# Editing a nanobody against a MoaD/ThiS family protein

The target is a MoaD/ThiS family protein from the Terrabacteria group.

Target sequence: MSRVRIPPTLRAETAGEREVEASGRTVRELLDDLMGRFPALRGQLLEDDDLAPFVNVYVEGEDVRTRDGLDTPVDERSQVILLPAMAGG

Starting nanobody, numbered sequentially: QWQLVESGGGLVQAGGSLRLSCTASGFTFSDYEMGWYRQTAGNEREWVAFILDPLDISYADSVKGRFTISRDNAKNTVYLQMNSLKPEDTAVYYCAAFDIWDPDYEHWGQGTPVTVSS

Modelled complex:
Amino acid sequence: MSRVRIPPTLRAETAGEREVEASGRTVRELLDDLMGRFPALRGQLLEDDDLAPFVNVYVEGEDVRTRDGLDTPVDERSQVILLPAMAGG
Amino acid sequence: QWQLVESGGGLVQAGGSLRLSCTASGFTFSDYEMGWYRQTAGNEREWVAFILDPLDISYADSVKGRFTISRDNAKNTVYLQMNSLKPEDTAVYYCAAFDIWDPDYEHWGQGTPVTVSS
């Protein structure tokens, strides 16, 4: 299980949990697992089966958009962080 | 050494307002998510509000519309404006800081008691 950090904007959907565990070998699989348990997250995380433009995903501190996107590999030791993209950045 | 120092607690009548402050030192404040929790006797500590930045805020359902969290990074301070207070808001309120990038780094204040009388 990978540990996924949830930003405040999404935290009402995870009952206030700052970090939740998820299963998967890629970012896509992790997010699918999360959305299966927390369905309201789908509209906030994805747009047309891609990452929503205002959400960033970091694996071990690297933005997945600079790697393989949703196909970026993860394992049980991976730190995955969800953060909103900052406007004007 | 890091510090989180809460202030602004006290006794207030139901329907009244209080503003809590929490001032940080000893760590890079802007790298931390800030939060408020509260705890009543015999119960687990419960979250109240979180803030990463002005556009990334969350509130517990029990306080939505009544409480406002904000932060001033220039003053290393997080605030909780509590309006329309109810007796059930009576608790010890704790300030917390959580490192955005490293989950092993978290800091807690010692708490400030708030009593809302009916």

Every structure and binding outcome here is predicted by computation, and none is measured.

## 1. Positions 50 and 99

With aspartate in place of Phe50 and threonine in place of Asp99, the mutant ranks lower than the starting design, our first template. In the template, Phe50 in CDR2 lies against target Pro8, Arg11 and Arg18, while the backbone of Asp99 in CDR3 hydrogen-bonds to target Arg5. The mutant cannot be placed reliably. Losing the aromatic surface is a plausible cause, though either edit could contribute.

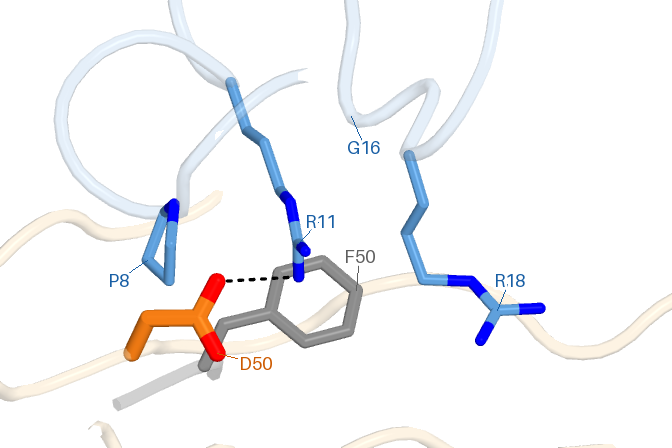
Aspartate (orange) in place of Phe50 (gray), with target Pro8, Arg11 and Arg18 (blue). Dashes in these pictures mark polar contacts in a single prediction; some don't hold up in repeat predictions, and the text doesn't count them.

## 2. Positions 56 and 58

Asparagine in place of Asp56, with glycine in place of Ser58, has a negative predicted effect. The template's Asp56 hydrogen-bonds to the side chain and backbone of target Thr9, and its Ser58 to the backbone of target Pro8. No dependable pose emerges, perhaps because CDR2 loses its hold on the start of this helix.

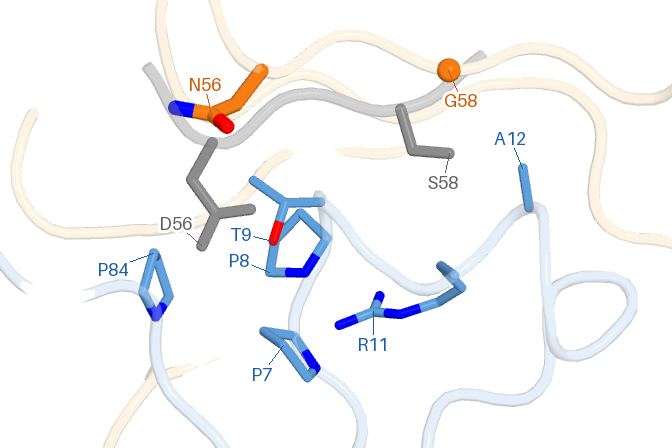
Asparagine in place of Asp56 and glycine in place of Ser58, with target Pro8, Thr9 and Pro84.

## 3. Positions 50 and 57

Tryptophan in place of Phe50 and valine in place of Ile57 leave predicted affinity about the same. The larger ring keeps phenylalanine's partners and reaches target Gly16, which binder Trp47 stops touching. Position 57 only grazes the target either way. There seems to be room for a bigger aromatic with no evident gain, and the template stays.

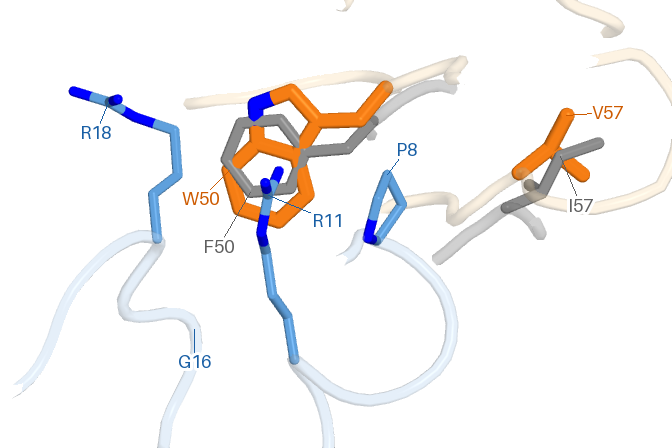
Tryptophan in place of Phe50 and valine in place of Ile57, with target Pro8, Arg11, Gly16 and Arg18.

## 4. Positions 58 and 103

With alanine in place of Ser58 and leucine in place of Pro103, predicted affinity increases greatly. Where proline touched only target Gln79, leucine also packs against target Arg3, Arg5, Glu19 and Ile81, and its backbone hydrogen-bonds to Arg3 and Gln79. Unlike proline, leucine has a backbone NH to offer these strands.

Binder Ala58 still touches target Pro8 without serine's hydrogen bond, and binder Asp99 loses its bond to target Arg5. The contacts suggest leucine drives the gain, but it is not tested alone. Both edits enter the template.

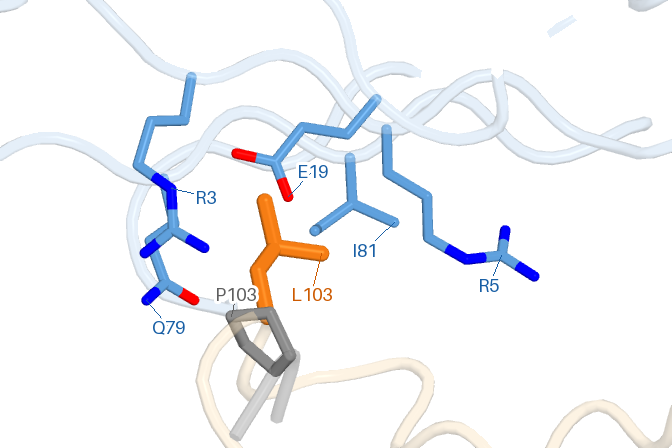
Leucine in place of Pro103, with target Arg3, Arg5, Glu19, Gln79 and Ile81.

## 5. Position 52

Aspartate in place of Leu52 makes predicted binding stronger. Leucine rested on target Pro8 and Pro84. Aspartate keeps the Pro8 contact and forms a salt bridge with target Arg5, although binder Ile100 leaves target Leu83. A smaller, polar side chain plausibly suits the neighboring arginine better, and the edit is carried forward.

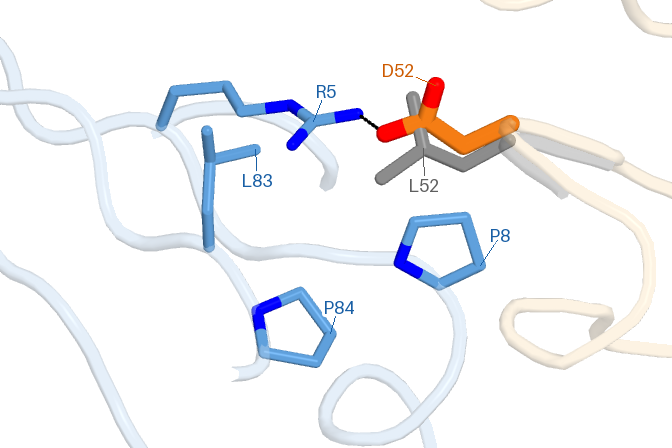
Aspartate in place of Leu52, with target Arg5, Pro8 and Pro84.

## 6. Positions 33 and 103

The mutant with glutamine in place of both Glu33 and Leu103 ranks far lower. Glu33 in CDR1 had salt bridges to target Arg5 and Arg11, which a neutral amide cannot form. The other edit makes the side chain beside target Ile81 polar. Either could hurt, and there is no trustworthy pose to tell them apart.

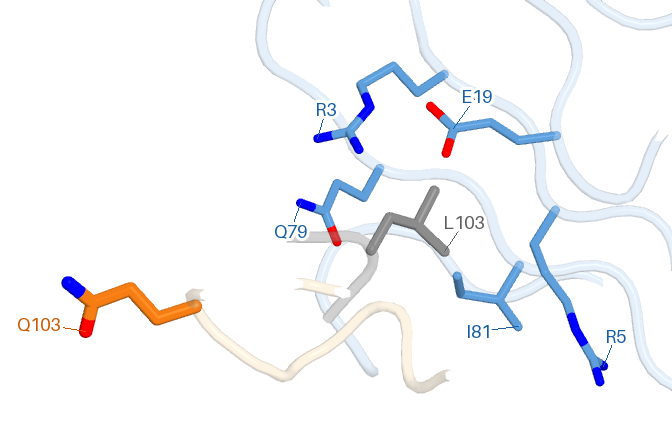
Glutamine in place of Leu103, overlaid on the template's pose, with target Arg3, Gln79 and Ile81.

## 7. Positions 102 and 106

With threonine in place of Asp102 and glutamine in place of Glu106, predicted affinity decreases sharply. In the template, Asp102 hydrogen-bonds to target Gln79 and Glu106 pairs with target Arg18. The mutant's placement is uncertain, but removing negative charge probably suits this arginine-rich surface poorly.

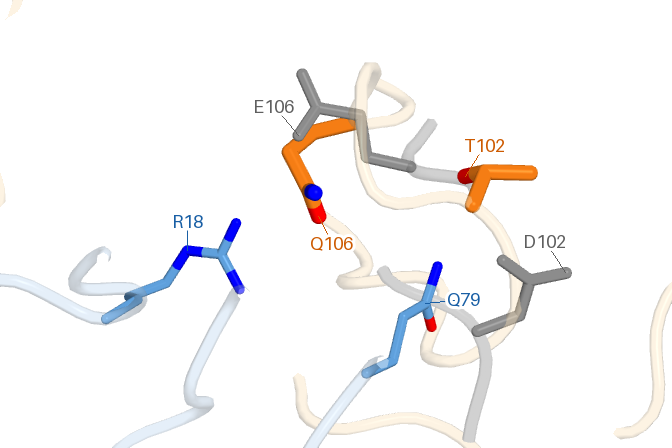
Threonine in place of Asp102 and glutamine in place of Glu106, overlaid on the template's pose, with target Arg18 and Gln79.

## 8. Positions 102 and 106

Tyrosine in place of Asp102 and tryptophan in place of Glu106 have a strongly negative predicted effect. Aromatic rings can stack on arginine, but here they apparently cannot replace the polar links to target Gln79 and Arg18. The prediction settles on no clear complex.

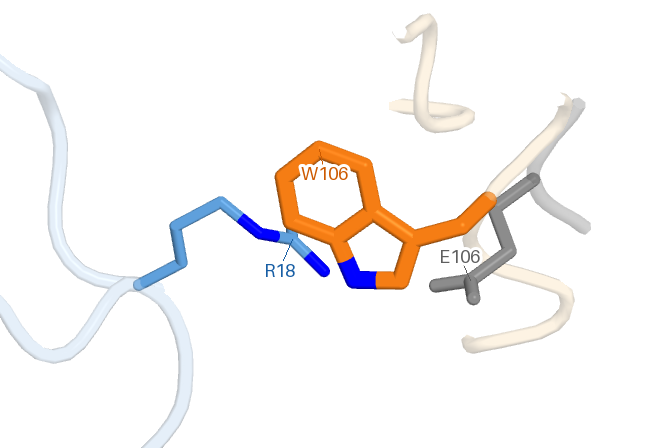
Tryptophan in place of Glu106, overlaid on the template's pose, with target Arg18.

## 9. Positions 102 and 103

With leucine in place of Asp102 and isoleucine in place of Leu103, the nanobody is expected to be a much weaker binder. Leu102 finds no lasting partner. Ile103 lacks leucine's backbone hydrogen bonds and its contacts with target Glu19 and Ile81, possibly because branching near the backbone fits badly. Binder Asp104 also comes close to the like-charged target Glu19, and binder Asp52 loses its salt bridge.

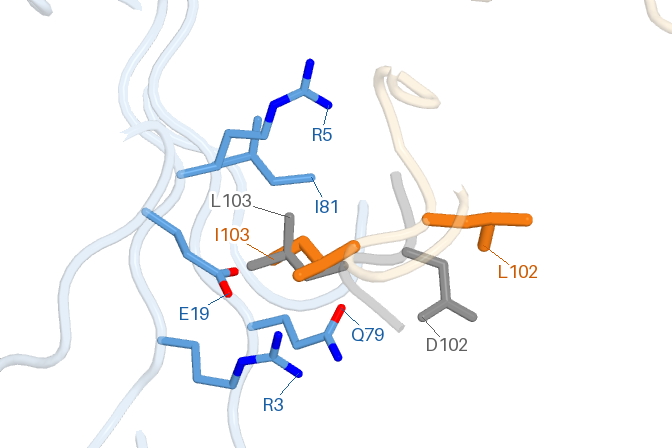
Leucine in place of Asp102 and isoleucine in place of Leu103, with target Arg3, Glu19, Gln79 and Ile81.

## 10. Positions 50 and 56

Tyrosine in place of both Phe50 and Asp56 gives weaker predicted binding. Tyr50 keeps the ring's contacts and adds target Arg18. Tyr56 reaches target Met86 but gives up target Pro8 and the hydrogen bond to the Thr9 backbone, making it the likelier cause.

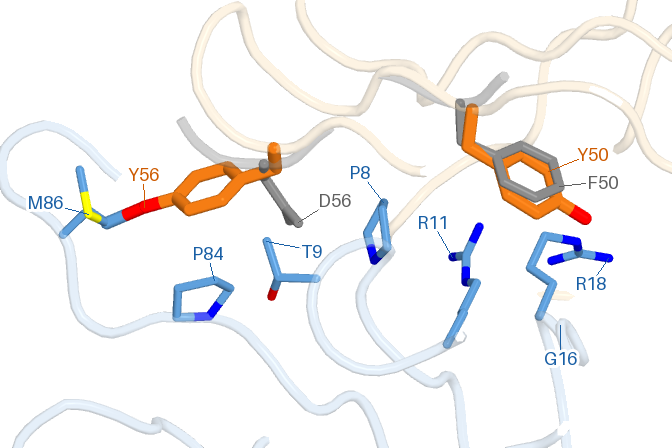
Tyrosine in place of Phe50 and Asp56, with target Pro8, Thr9, Arg18 and Met86.

## 11. Position 56

Arginine in place of Asp56 ranks lower. It lies against target Thr9 and Pro84 without the backbone hydrogen bond, and neither it nor binder Glu33 now touches target Pro8. This lone edit suggests that the spot favors a short hydrogen-bond acceptor over a long, positive donor.

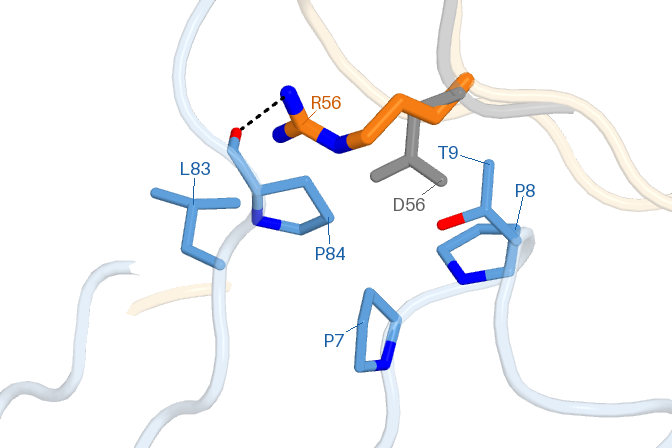
Arginine in place of Asp56, with target Pro8, Thr9 and Pro84.

## 12. Positions 33 and 55

With serine in place of Glu33 and glutamate in place of Leu55, predicted binding is much weaker. Leu55 only brushed target Met86, whereas Glu33 paired with target Arg5 and Arg11. No reliable pose results, but short, neutral serine cannot supply those salt bridges, which may explain the drop.

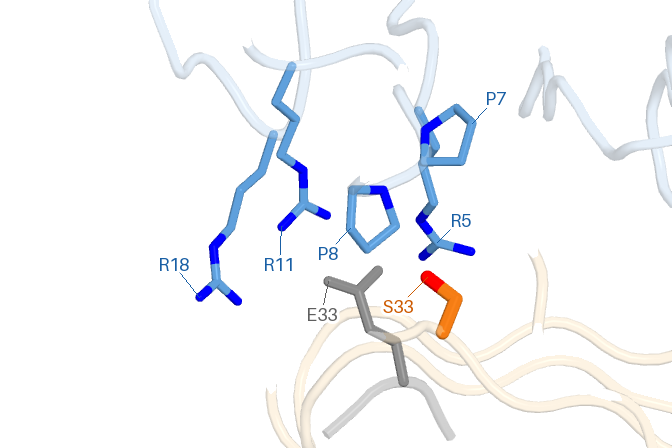
Serine in place of Glu33, with target Arg5, Pro8 and Arg11.

## 13. Positions 56 and 104

For tyrosine in place of Asp56 and tryptophan in place of Asp104, the predicted effect is strongly negative. Bulky rings replace the acids that bonded to the target's Thr9 backbone and Arg3, and the binding mode becomes unclear. The drop exceeds that of mutant 10, which also carries Tyr56, hinting that the Arg3 salt bridge matters.

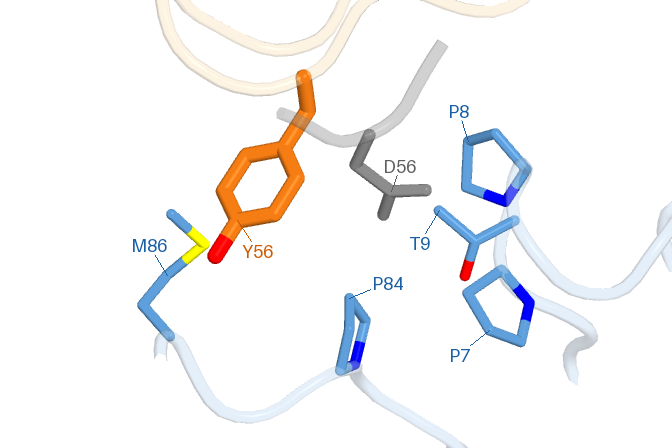
Tyrosine in place of Asp56, with target Pro8, Thr9, Pro84 and Met86.

## 14. Positions 52 and 98

With alanine in place of Asp52 and methionine in place of Phe98, the mutant ranks about level with the template, which is retained. Met98 takes over the packing against target Arg18. Ala52 touches target Pro8 but cannot pair with target Arg5. Unless methionine compensates, that salt bridge is dispensable, and mutant 5 may have gained partly by shedding leucine's bulk.

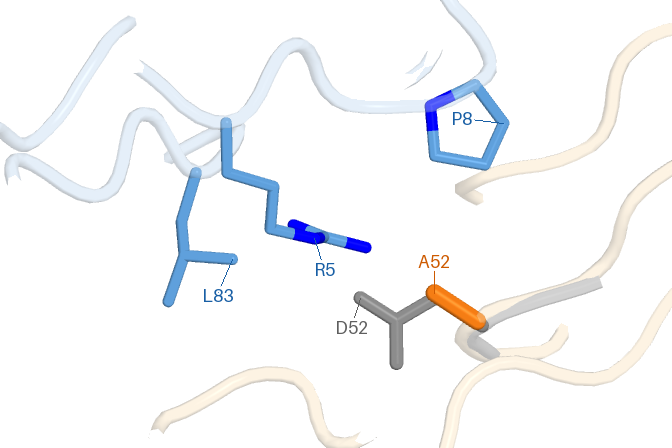
Alanine in place of Asp52, with target Arg5, Pro8 and Leu83.

## 15. Positions 56 and 103

With asparagine in place of Asp56 and proline in place of Leu103, predicted affinity decreases steeply. Proline removes the backbone NH and the side chain that fitted the target's strands, while asparagine removes the charge beside target Thr9. The pose is unresolved, but the result agrees with mutants 2 and 4.

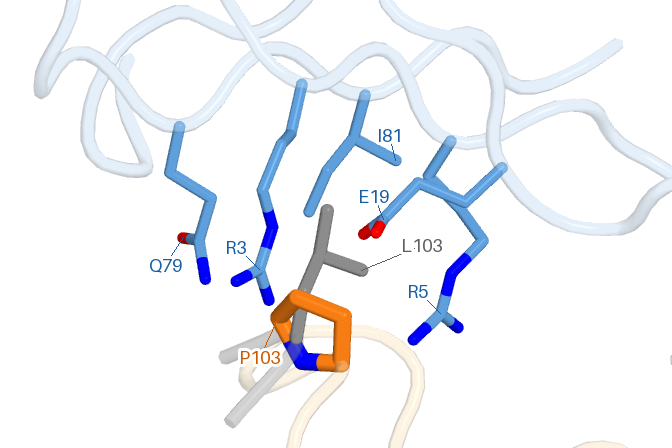
Proline in place of Leu103, with target Arg3, Gln79 and Ile81.

## 16. Positions 98 and 100

Glutamate in place of Phe98 and alanine in place of Ile100 make predicted binding far weaker. Glu98 gains salt bridges to target Arg5 and Arg11, but Ala100 hardly reaches Arg5, where isoleucine packed. In CDR2, Asp52 loses target Arg5 and Pro8, and Asp56 loses its bond to target Thr9. The new charge pairs apparently do not repay those losses.

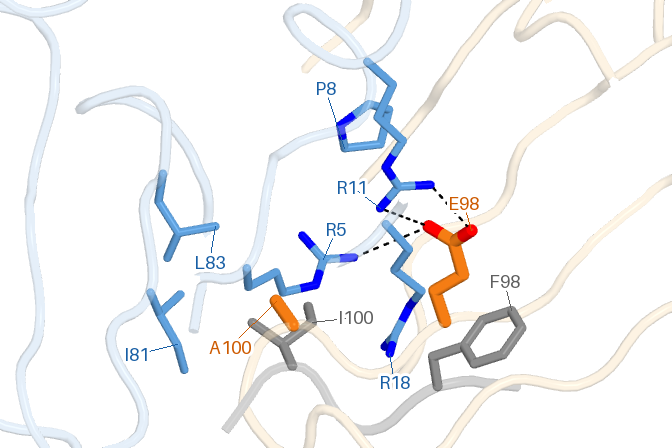
Glutamate in place of Phe98 and alanine in place of Ile100, with target Arg5, Arg11 and Arg18.

## 17. Positions 52 and 57

With threonine in place of both Asp52 and Ile57, the mutant is expected to be a stronger binder. Thr52 trades the salt bridge to target Arg5 for a hydrogen bond and no longer rests on target Pro8. Thr57, like isoleucine, only skims target Pro8 and Thr9. These contacts do not explain the gain. Both edits join the template.

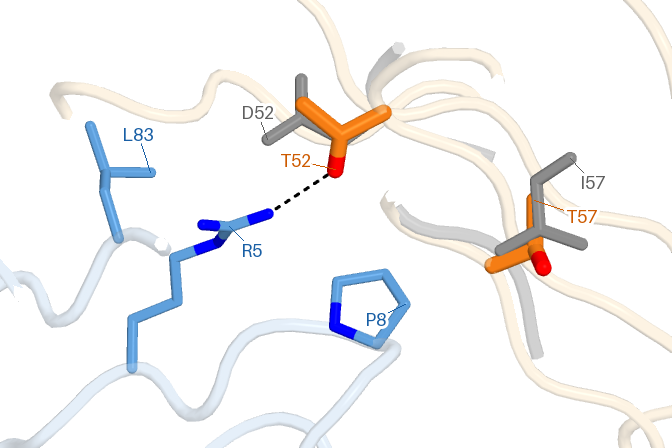
Threonine in place of Asp52 and Ile57, with target Arg5, Pro8 and Leu83.

## 18. Positions 57 and 98

Isoleucine in place of Thr57, with valine in place of Phe98, ranks lower. Position 57 stays peripheral, Val98 still meets target Arg18, and binder Tyr37 gains a hydrogen bond to that arginine. The contacts offer no clear cause, and either edit could be responsible.

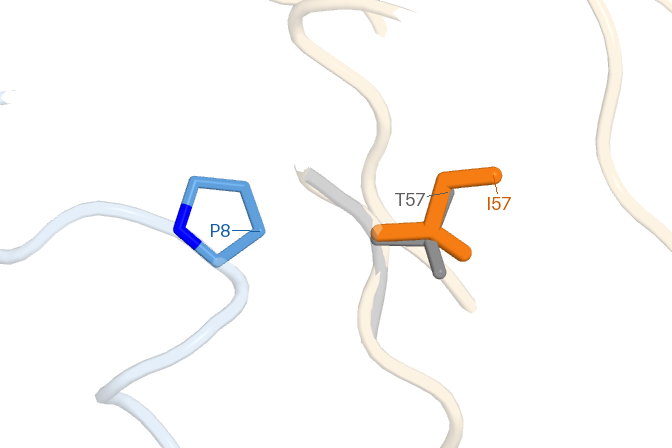
Isoleucine in place of Thr57, with target Pro8.

## 19. Positions 53 and 55

Phenylalanine in place of Asp53 and threonine in place of Leu55 have a large negative predicted effect. Leu55 lay against target Met86 and Asp53 grazed it, but neither replacement holds a contact. Binder Glu33 and Phe50 also lose target Pro8, and Phe50 loses target Arg18, suggesting a disturbance that spreads beyond the edited spot.

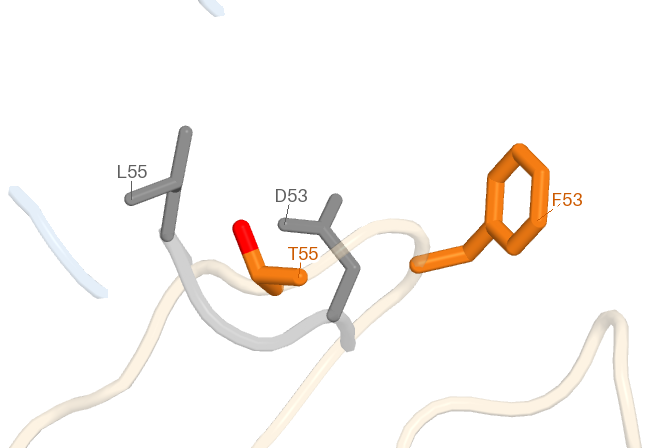
Phenylalanine in place of Asp53 and threonine in place of Leu55, with the template overlaid on the mutant's pose and no target residue near enough to draw.

## What the predictions favor

The best design is mutant 17, which ranks far higher than the start. It carries threonine in place of Leu52 and Ile57, alanine in place of Ser58, and leucine in place of Pro103.

Final sequence: QWQLVESGGGLVQAGGSLRLSCTASGFTFSDYEMGWYRQTAGNEREWVAFITDPLDTAYADSVKGRFTISRDNAKNTVYLQMNSLKPEDTAVYYCAAFDIWDLDYEHWGQGTPVTVSS

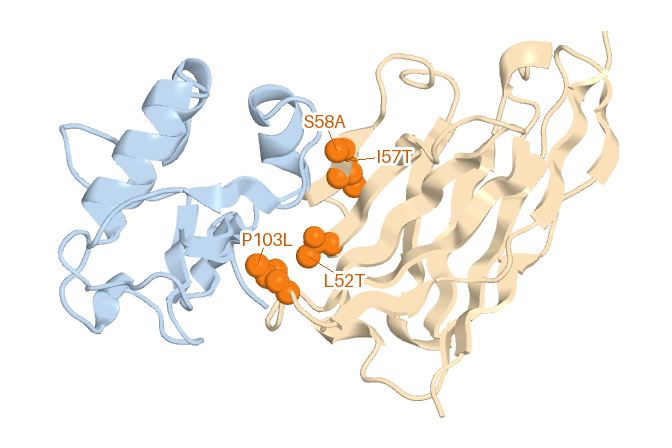
The final complex, with the target pale blue, the binder pale orange and the side chains that differ from the start as orange spheres.

The predictions favor well-placed acids facing the target's arginines: binder Glu33 at Arg5 and Arg11, Asp104 at Arg3, and Glu106 at Arg18. Along the target's strands, they favor binder Leu103 for its packing and backbone hydrogen bonds, beside Asp102, which bonds to target Gln79. These preferences come from paired edits, so individual contributions are uncertain. Binder Trp101 covers target Tyr58 and Leu83 but is never varied.

Around target Pro8 and Thr9, the favored binder has an aromatic at 50, a small residue at 52 and aspartate at 56. Hydrophobic side chains at binder positions 55, 98 and 100 complete the modelled interface against target Met86, Arg18 and Arg5, respectively.

The predictions argue against stripping the acids at 33, 102, 104 and 106, putting bulky residues at 56, or using proline, glutamine or isoleucine at 103. They also discourage adding salt bridges at the expense of existing packing and hydrogen bonds.